# Editing a minibinder against a clostridial micrococcal nuclease

The starting design is a helical, 93-residue minibinder, and its target is a micrococcal nuclease from Clostridia, possibly just one domain.

Target sequence: MRTVQATVTSVSDGDTVHVNLNGRDERVRMFGVNCPEISHPDLGIKEEPYGREAKAYTERQLTGKKVWLELDVQERDNYGRLLAYVWLEQPSSGSEEEVRTKMFNARLLLDGYAQVMTVSPNVKYADMFVKFQREAREQGKGLWGAAPVPTPGGGAGKQGSGSHYIGNARSKIFHLPTCDWAQKIAPHNRVEFGSREEALNARYRPCKVCGP

Starting binder: QSLEETQFDLAEEAQDNESLRRHLYSKKDYYLFIRDMLEFYKKYGKGLSAEEFIRKFLEYMRKKYKVGRQPGEEELEKALIEFFEEYRRFFER

A model of the two together, with the target as the first chain:
């Protein structure tokens, strides 16, 4: 299995770093995972929960370190970033044991700093990453860390009154209230619905990310 | 203000588009992509057909970010043409 060695020079956010690769500055997007966003005021992006924590984690683990970059079928994105699996130790194979113990992308998932984001054609480790995310969620790691609360009577009372859905009047897309996109809708475009049927009757369509 | 809202609304639409999701990875990427497309339209896109605009925009992106054609770029081009036609009014403001 082929890798190229590089040194991490800085961390942009939890899933994006700069490296020195043979004397060149390269941006690396850690593929197969997505960390919560940090603040980008120039783009109007507000920080998401756990975004600073993911960045700090990546900074502690990678800054100044030699890493091994493994590329998949698509080597760069539309912005010229290298799309890579980042290995903390030179791997001997792509086995689950090697991935779990040596790959930083996998560590982000296992410790609850990222969610899986699989994008074709780069799917080499997709099944392992789904497994690792499930493990982190079941263990309440990181961004999954809300304590599990036993719910006697199950879904009773979960049909709460008030707003269950948030729509954008300009785009006509509606979301679950917990959807990251919903939290950024401009106040004068924000519409609340008490039921999914109300949103559909108002000709809004469901967000394909959060699936309301 | 209004430009920032337009950028967000278009980025929200882009992330909801299954064909575009195959090529953009995070919320930041959607925002950057839409911002670049809006800026390019403002400078060079007036009077172009959707096909001409998207072809020139993708060429601009490849030059700006020093990338060659990527796997699936023909599908991306088709998806962007359809996206631009549907939301043209947002670009023409």
């Amino acid at each position: 299995m082929r890798t190229v060695q590089a040194t991490v020079t800085s961390v942009s956010d939890g899933d994006t770093v700069h490296v020195n690769l043979n004397g060149r500055d390269e941006r690396v997007r850690m593929f197969g995972v997505n960390c919560p966003e940090i603040s980008h005021p120039d783009l109007g992006i507000k920080e998401e929960p756990y975004g600073r924590e993911a960045k700090a984690y990546t900074e502690r683990q990678l800054t100044g370190k030699k890493v091994w970059l493994e590329l998949d079928v698509q080597e760069r994105d539309n912005y010229g970033r290298l799309l890579a699996y980042v290995w903390l130790e030179q791997p001997s194979s792509g086995s689950e044991e090697e991935v779990r113990t040596k790959m930083f992308n996998a560590r982000l998932l296992l410790d609850g700093y990222a969610q899986v984001m699989t994008v074709s054609p780069n799917v080499k480790y997709a099944d392992m990453f789904v497994k690792f995310q499930r493990e982190a969620r079941e263990q309440g790691k990181g961004l999954w860390g809300a304590a599990p609360v036993p719910t006697p009577g199950g879904g009773a009372g979960k049909q709460g009154s008030g707003s269950h859905y948030i729509g954008n009047a300009r785009s006509k897309i509606f979301h679950l209230p917990t959807c990251d996109w919903a939290q950024k809708i401009a106040p004068h475009n924000r519409v609340e619905f008490g039921s999914r049927e109300e949103a559909l009757n108002a000709r809004y369509r469901p967000c394909k990310v959060c699936g309301p | 203000q209004s430009l920032e809202e337009t950028q967000f609304d278009l980025a929200e639409e882009a992330q909801d588009n299954e064909s575009l999701r195959r090529h953009l990875y995070s919320k930041k990427d959607y925002y950057l992509f839409i911002r670049d497309m809006l800026e390019f339209y403002k400078k060079y896109g007036k009077g172009l057909s959707a096909e001409e605009f998207i072809r020139k925009f993708l060429e601009y992106m490849r030059k700006k970010y020093k990338v060659g054609r990527q796997p699936g770029e023909e599908e991306l081009e088709k998806a962007l043409i359809e996206f631009f036609e549907e939301y043209r009014r947002f670009f023409e403001r």

Binder helix 1 lies along target R170, I173, W181 and R205. Binder Y25 rests against target F31, M117 and V119, while helix 3 meets target E37, L43, I45, Y79 and R81. Helix 4 and the following loop reach target Y79, R76 and Q74.

Every structure and every effect on binding here comes from computation, not experiment. Edited positions always belong to the binder.

## 1. Q15→E, K28→R

When Q15→E and K28→R are introduced into the starting design, predicted binding improves. E15 keeps glutamine's contact with target W181, adds a hydrogen bond to it and reaches target V209. R28 preserves the backbone hydrogen bond to target E37, but leaves target L43 and sits near the like charge of target R81. E15 looks the likelier contributor, though neither edit is tested alone. Both carry forward.

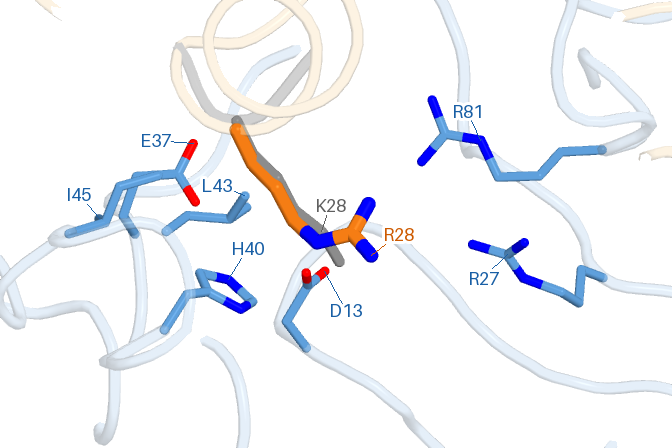
K28→R near target E37, H40 and R81, with the old side chain gray, the new one orange and target residues blue. In every panel, a dashed line is a polar contact in that particular model; the discussion ignores those that don't recur across predictions.

## 2. E13→Y, F90→Y

There is reason to expect that E13→Y with F90→Y makes binding much weaker than in the running best. No reliable bound arrangement emerges. E13 had a salt bridge with target R205, and F90 lay against target R170. Tyrosine cannot replace glutamate's charge, which may matter, but the edits cannot be separated. Both are dropped.

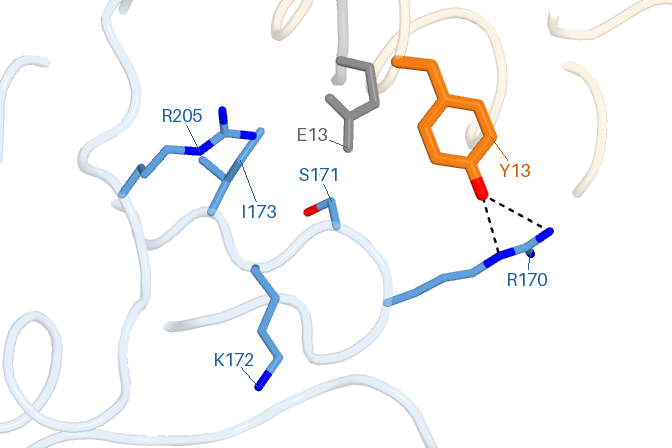
E13→Y beside target S171, I173 and R205.

## 3. E5→L, E15→L, L32→I

The predicted binding outcome for E5→L, E15→L and L32→I, against the running best, is a loss. Position 5 lets go of target A186. L15 still touches target W181, but leucine's side chain cannot hydrogen-bond to it, and the target V209 contact goes too. I32 keeps both of leucine's partners, target L43 and Y79, so suspicion falls more on helix 1. None is kept.

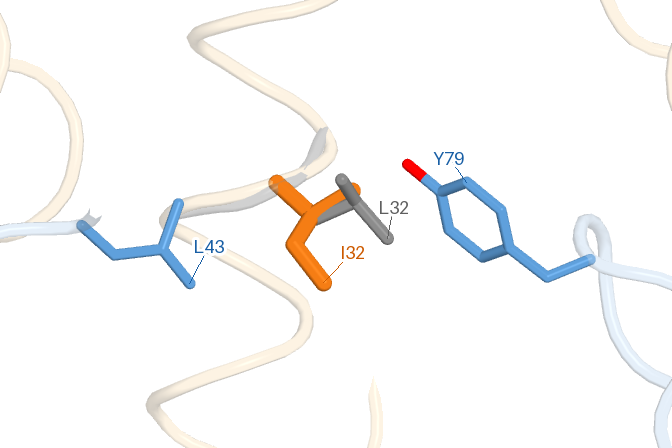
L32→I at target L43 and Y79, with the old binder laid onto the new pose.

## 4. R28→M, Y65→F

Predicted binding verdict for R28→M and Y65→F: much worse, with no dependable placement on the target. R28 had touched target H40 and I45, and Y65 had leaned on target Y79. The edits remove a positive charge and a hydroxyl, and either could matter. Removing the like charge near target R81 does not rescue the pair, which is discarded.

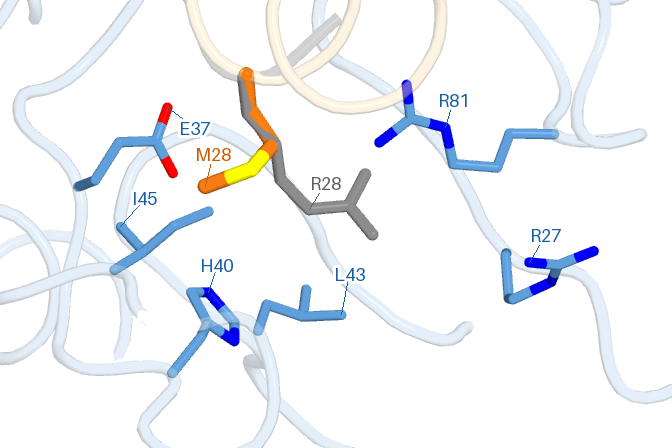
R28→M among target E37, H40, I45 and R81.

## 5. D16→Y, R28→Q

Compared with the running best, the binder carrying D16→Y and R28→Q shows a large loss of predicted affinity, and its pose is uncertain. D16 had paired with target R205 and lain against target I173 and K208, where a bulky ring may fit poorly. This is also another loss involving a neutral residue at 28, again alongside a second edit. Neither stays.

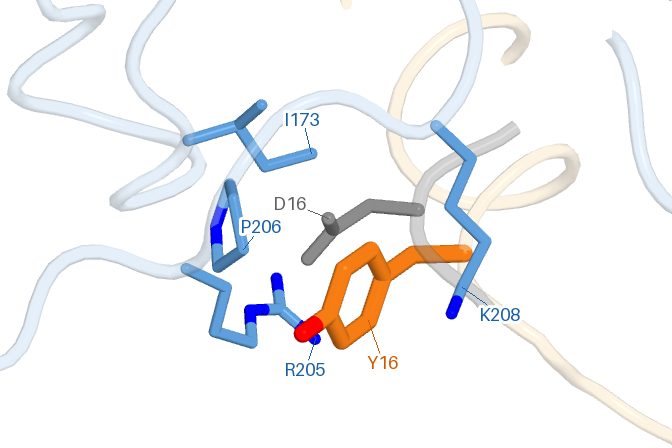
D16→Y near target I173, R205 and K208.

## 6. F8→P, D16→N, R22→Q

When F8→P, D16→N and R22→Q enter the running best, predicted binding improves. Position 8 gives up target W181, K184 and I185. N16 loses the salt bridge to target R205 and only grazes target N168, while Q22 merely brushes target V119, which arginine had pressed against.

These lost contacts do not explain a gain. Proline tends to disrupt helices, so it may loosen helix 1 and let the rest settle differently. The charge at 16 is evidently dispensable here. All three carry forward.

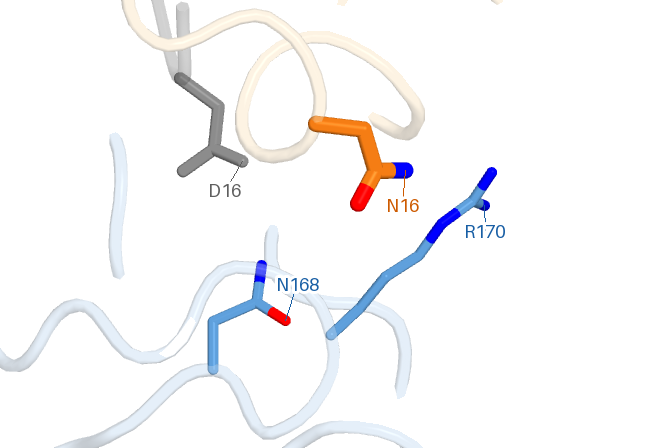
D16→N near target N168 and R170, with the old binder laid onto the new pose.

## 7. A11→L, Q22→M, Y31→I, D36→N

Expect A11→L, Q22→M, Y31→I and D36→N together to make binding much weaker. L11 gains contact with target W181, and M22 settles against target V119 and S120, but helix 3 loses ground. I31 keeps target I45 while dropping tyrosine's contact with target L43 and hydrogen bond to target K184. N36 loses aspartate's hydrogen bond to target Y79, and binder R35 loses its salt bridge with target D42. The helix 3 losses plausibly outweigh the additions, and the set is dropped.

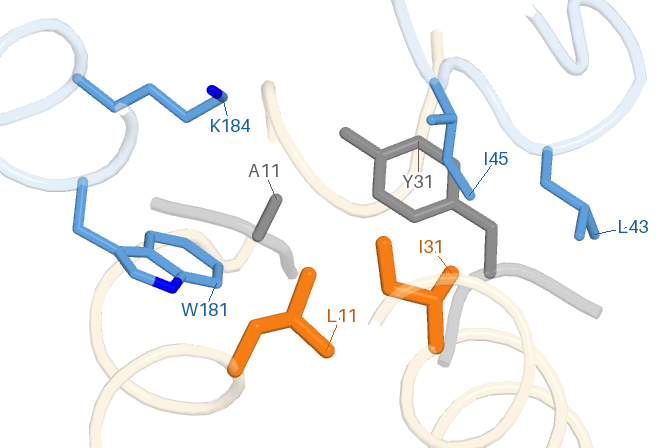
Y31→I and A11→L near target L43, I45, W181 and K184.

## 8. A11→V, E18→M, F33→S, L58→A

For A11→V, E18→M, F33→S and L58→A, the computed outcome against the running best is a large loss, without a trustworthy pose. Methionine cannot keep E18's salt bridge to target R205, and serine removes the ring that lay against target N78 and Y79. Neither A11 nor L58 had lasting contact with the target, though shrinking L58 could destabilize the binder itself. None carries forward.

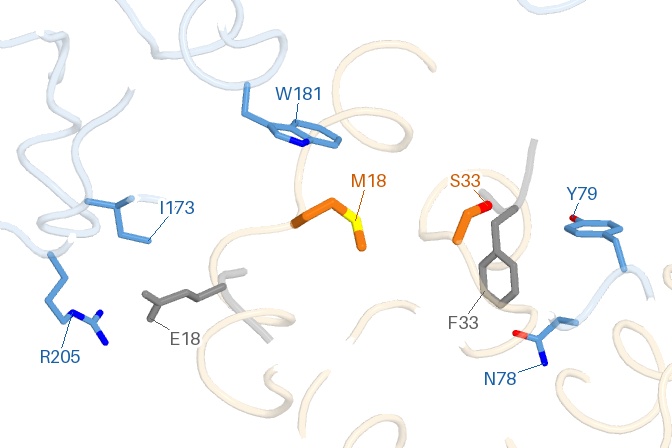
E18→M and F33→S near target R205, N78 and Y79, with the variant laid onto the earlier pose.

## 9. L24→F, F33→M

Modelled binding verdict for L24→F and F33→M: improved. F24 skims target M117 as well as V119. M33 holds target N78 but loses the ring's packing against target Y79. The pose shifts, bringing binder Y25 against target R29 and taking binder E15 off target W181. Flexible methionine may accommodate a better overall fit, although the credit belongs to the pair. Both are kept.

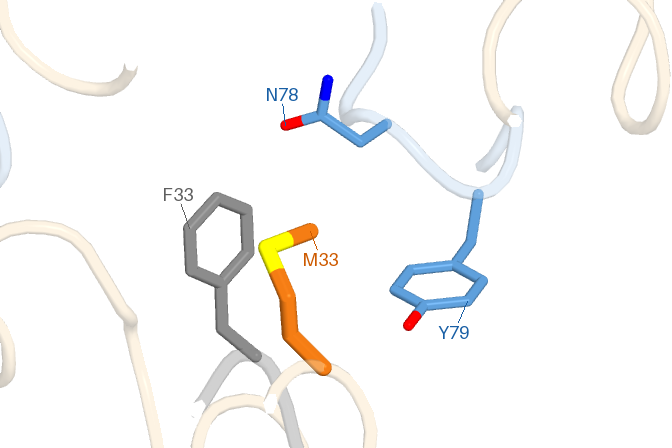
F33→M beside target N78 and Y79.

## 10. L3→F, E5→R, P8→A, Y31→L

Relative to the running best, the binder carrying L3→F, E5→R, P8→A and Y31→L gains predicted affinity. None of the three new helix 1 residues consistently touches the target, and L31 meets target I45 just as tyrosine did. The contacts therefore leave the gain unexplained. Alanine and leucine both favor helices, so a steadier fold is one possibility. All four carry forward.

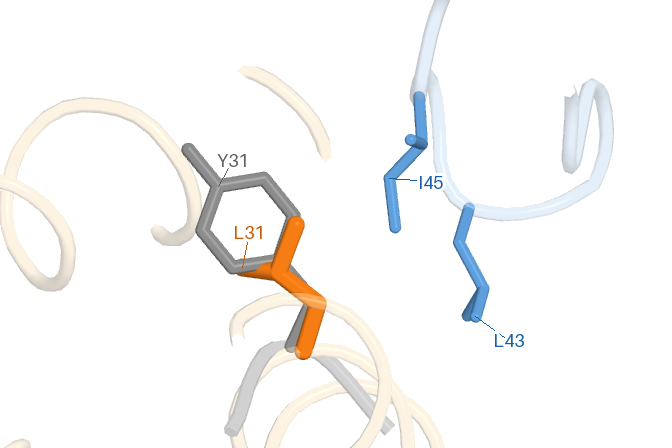
Y31→L beside target L43 and I45.

## 11. Q22→M, F24→W, D36→K, Q70→N

When Q22→M, F24→W, D36→K and Q70→N go into the running best, predicted binding weakens. M22 and W24 make only glancing contacts around target M117 and V119. K36 loses the hydrogen bond and packing with target Y79, as asparagine did in design 7. The shorter N70 still hydrogen-bonds to the backbone of target R76 but no longer lies against that residue. These losses may outweigh new contacts elsewhere, including binder M33 with target Y79. The edits are dropped.

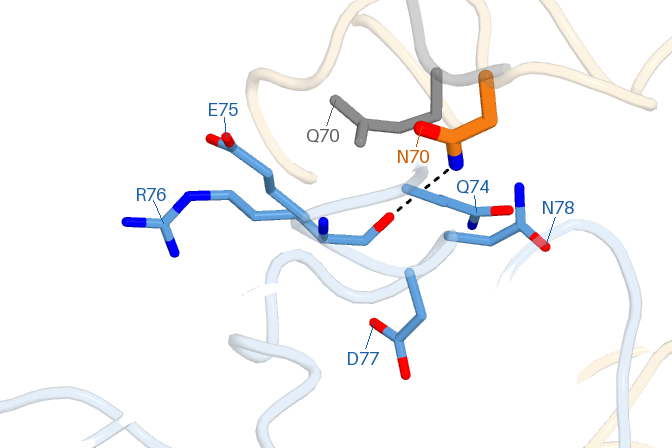
Q70→N along target Q74, R76 and N78.

## 12. L31→F, Y65→S, Q70→R, L76→I

There is reason to expect much weaker binding from L31→F, Y65→S, Q70→R and L76→I. F31, S65 and I76 keep their respective partners, target I45, Y79 and N78, though serine offers far less surface than tyrosine. R70 trades the hydrogen bond to target R76's backbone for one to target N78. Both it and binder P71 leave target Q74, and binder M61 leaves target N78. A looser hold on this target loop is a plausible cause. None is retained.

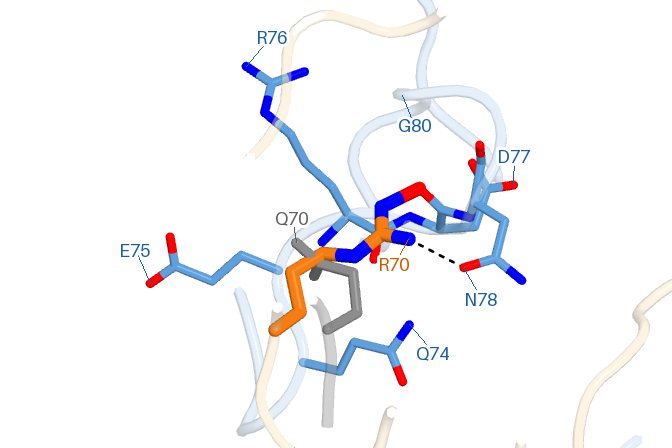
Q70→R beside target Q74, R76 and N78.

## 13. E18→R, L31→M

The predicted outcome for E18→R and L31→M, measured against the running best, is a large loss. The local changes are small: position 18 loses a faint touch on target W181, and M31 still meets target I45. However, the pose moves. Binder Y25 loses its backbone hydrogen bond to target R29, M33 leaves target N78, and D36 loses its hydrogen bond to target Y79. New contacts with target Y79 from binder F24 and D29 apparently do not compensate. Both edits are discarded.

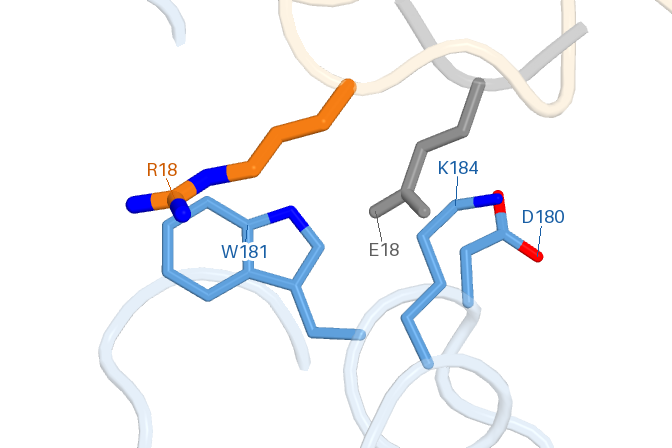
E18→R near target D180, W181 and K184.

## 14. Y25→K, R35→F

Computed binding verdict for Y25→K and R35→F: much worse, with no convincing docked arrangement. Y25 had nestled among target R29, F31, L83 and V119, a largely hydrophobic patch that probably suits a ring better than a charged lysine. R35 had touched target L43 and formed a salt bridge with target D42, which phenylalanine cannot make. Either change could be costly, and neither is kept.

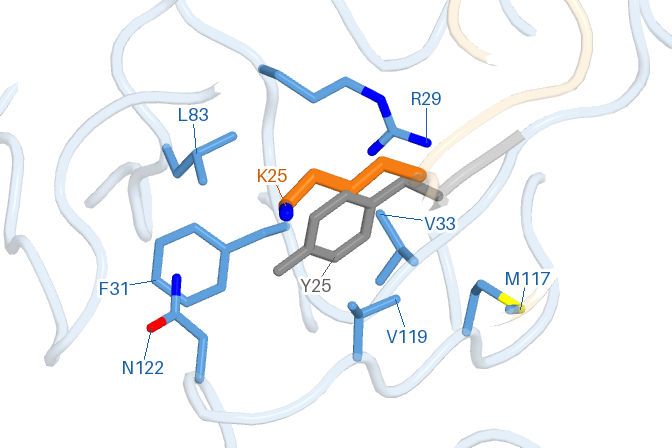
Y25→K among target R29, F31, L83 and V119, with the variant laid onto the earlier pose.

## 15. S26→A, Y65→M

Compared with the running best, the binder carrying S26→A and Y65→M loses a great deal of predicted affinity. A26 grazes target R29, N34 and E37 as serine did, and M65 still meets target Y79. Yet the binder shifts: its R28 gains a salt bridge with target D13 but loses the backbone hydrogen bond to target E37, its K27 leaves target I45, and its L32 leaves target Y79. Serine or tyrosine may help position helix 3. Both edits are dropped.

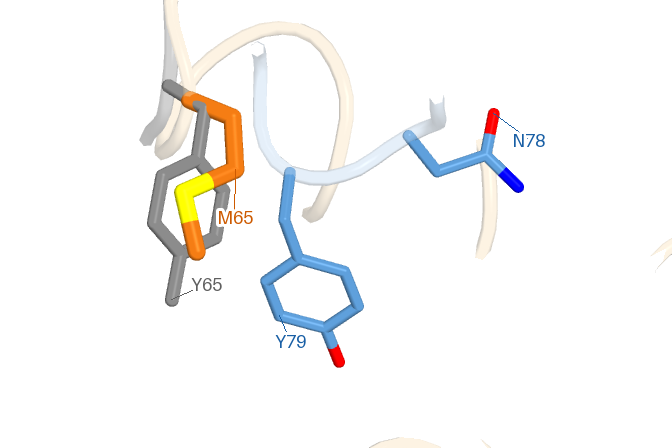
Y65→M at target N78 and Y79, with the old binder laid onto the new pose.

## 16. F24→W, Y25→T, K27→V

When F24→W, Y25→T and K27→V are introduced into the running best, predicted binding weakens sharply. W24 only skims target V119. T25 keeps the backbone hydrogen bond to target R29 and contact with target F31, and adds a hydrogen bond to target R81, but no longer reaches target L83 or V119. V27 meets target M117 and D180 instead of E37 and I45. Binder positions 27 and 28 both lose their backbone hydrogen bonds to target E37, which probably unseats the start of helix 3. None stays.

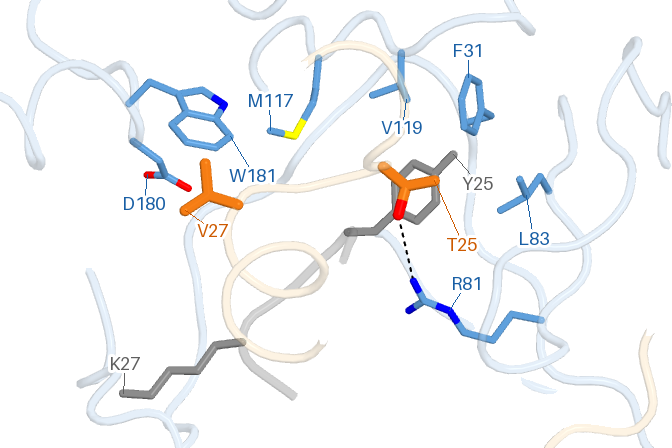
Y25→T and K27→V near target F31, R81, M117 and D180.

## What this target wants

The overall best is design 10, with a confidently modelled interface and far better predicted binding than the start. It carries L3→F, E5→R, F8→A, Q15→E, D16→N, R22→Q, L24→F, K28→R, Y31→L and F33→M.

Final binder: QSFERTQADLAEEAENNESLRQHFYSKRDYLLMIRDMLEFYKKYGKGLSAEEFIRKFLEYMRKKYKVGRQPGEEELEKALIEFFEEYRRFFER

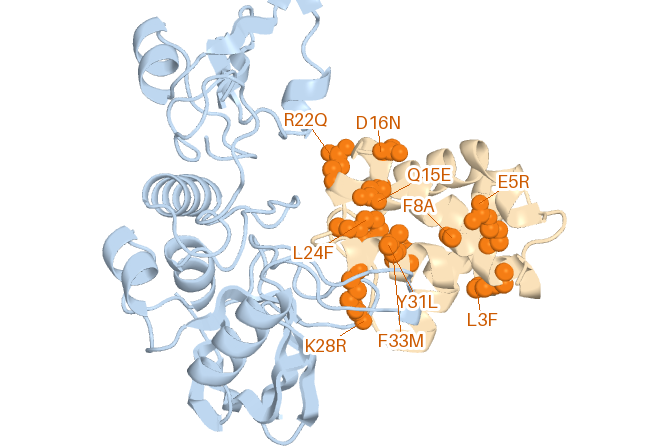
The final complex, with the target pale blue, the binder pale orange and side chains that differ from the start as orange spheres.

The predictions favor an interface carried by binder Y25, helix 3, helix 4 and its following loop. Helix 1's original contacts fall away, leaving a hydrogen bond from binder Q7 to the backbone of target D42. Because edits came in groups, individual preferences remain inferences.

At binder position 25, the predictions favor an aromatic ring against target F31, L83 and V119. They favor long, basic residues at 27 and 28, whose backbones hydrogen-bond to target E37, and salt bridges from binder D29 to target R81 and binder R35 to target D42. Leucines at 31 and 32 suit target I45 and L43. Around target N78 and Y79, the favored binder residues are methionines at 33 and 61, a hydrogen-bonding aspartate at 36 and tyrosine at 65. Binder V67, Q70 and P71 cover target V73, Q74 and R76, with glutamine supplying both reach and a hydrogen bond.

The predictions argue against replacing binder Y25, R28, D36, Y65 or Q70, since every design that does so fares worse. They also discourage adding peripheral hydrophobic contacts at the expense of the hydrogen bonds to target E37 and Y79.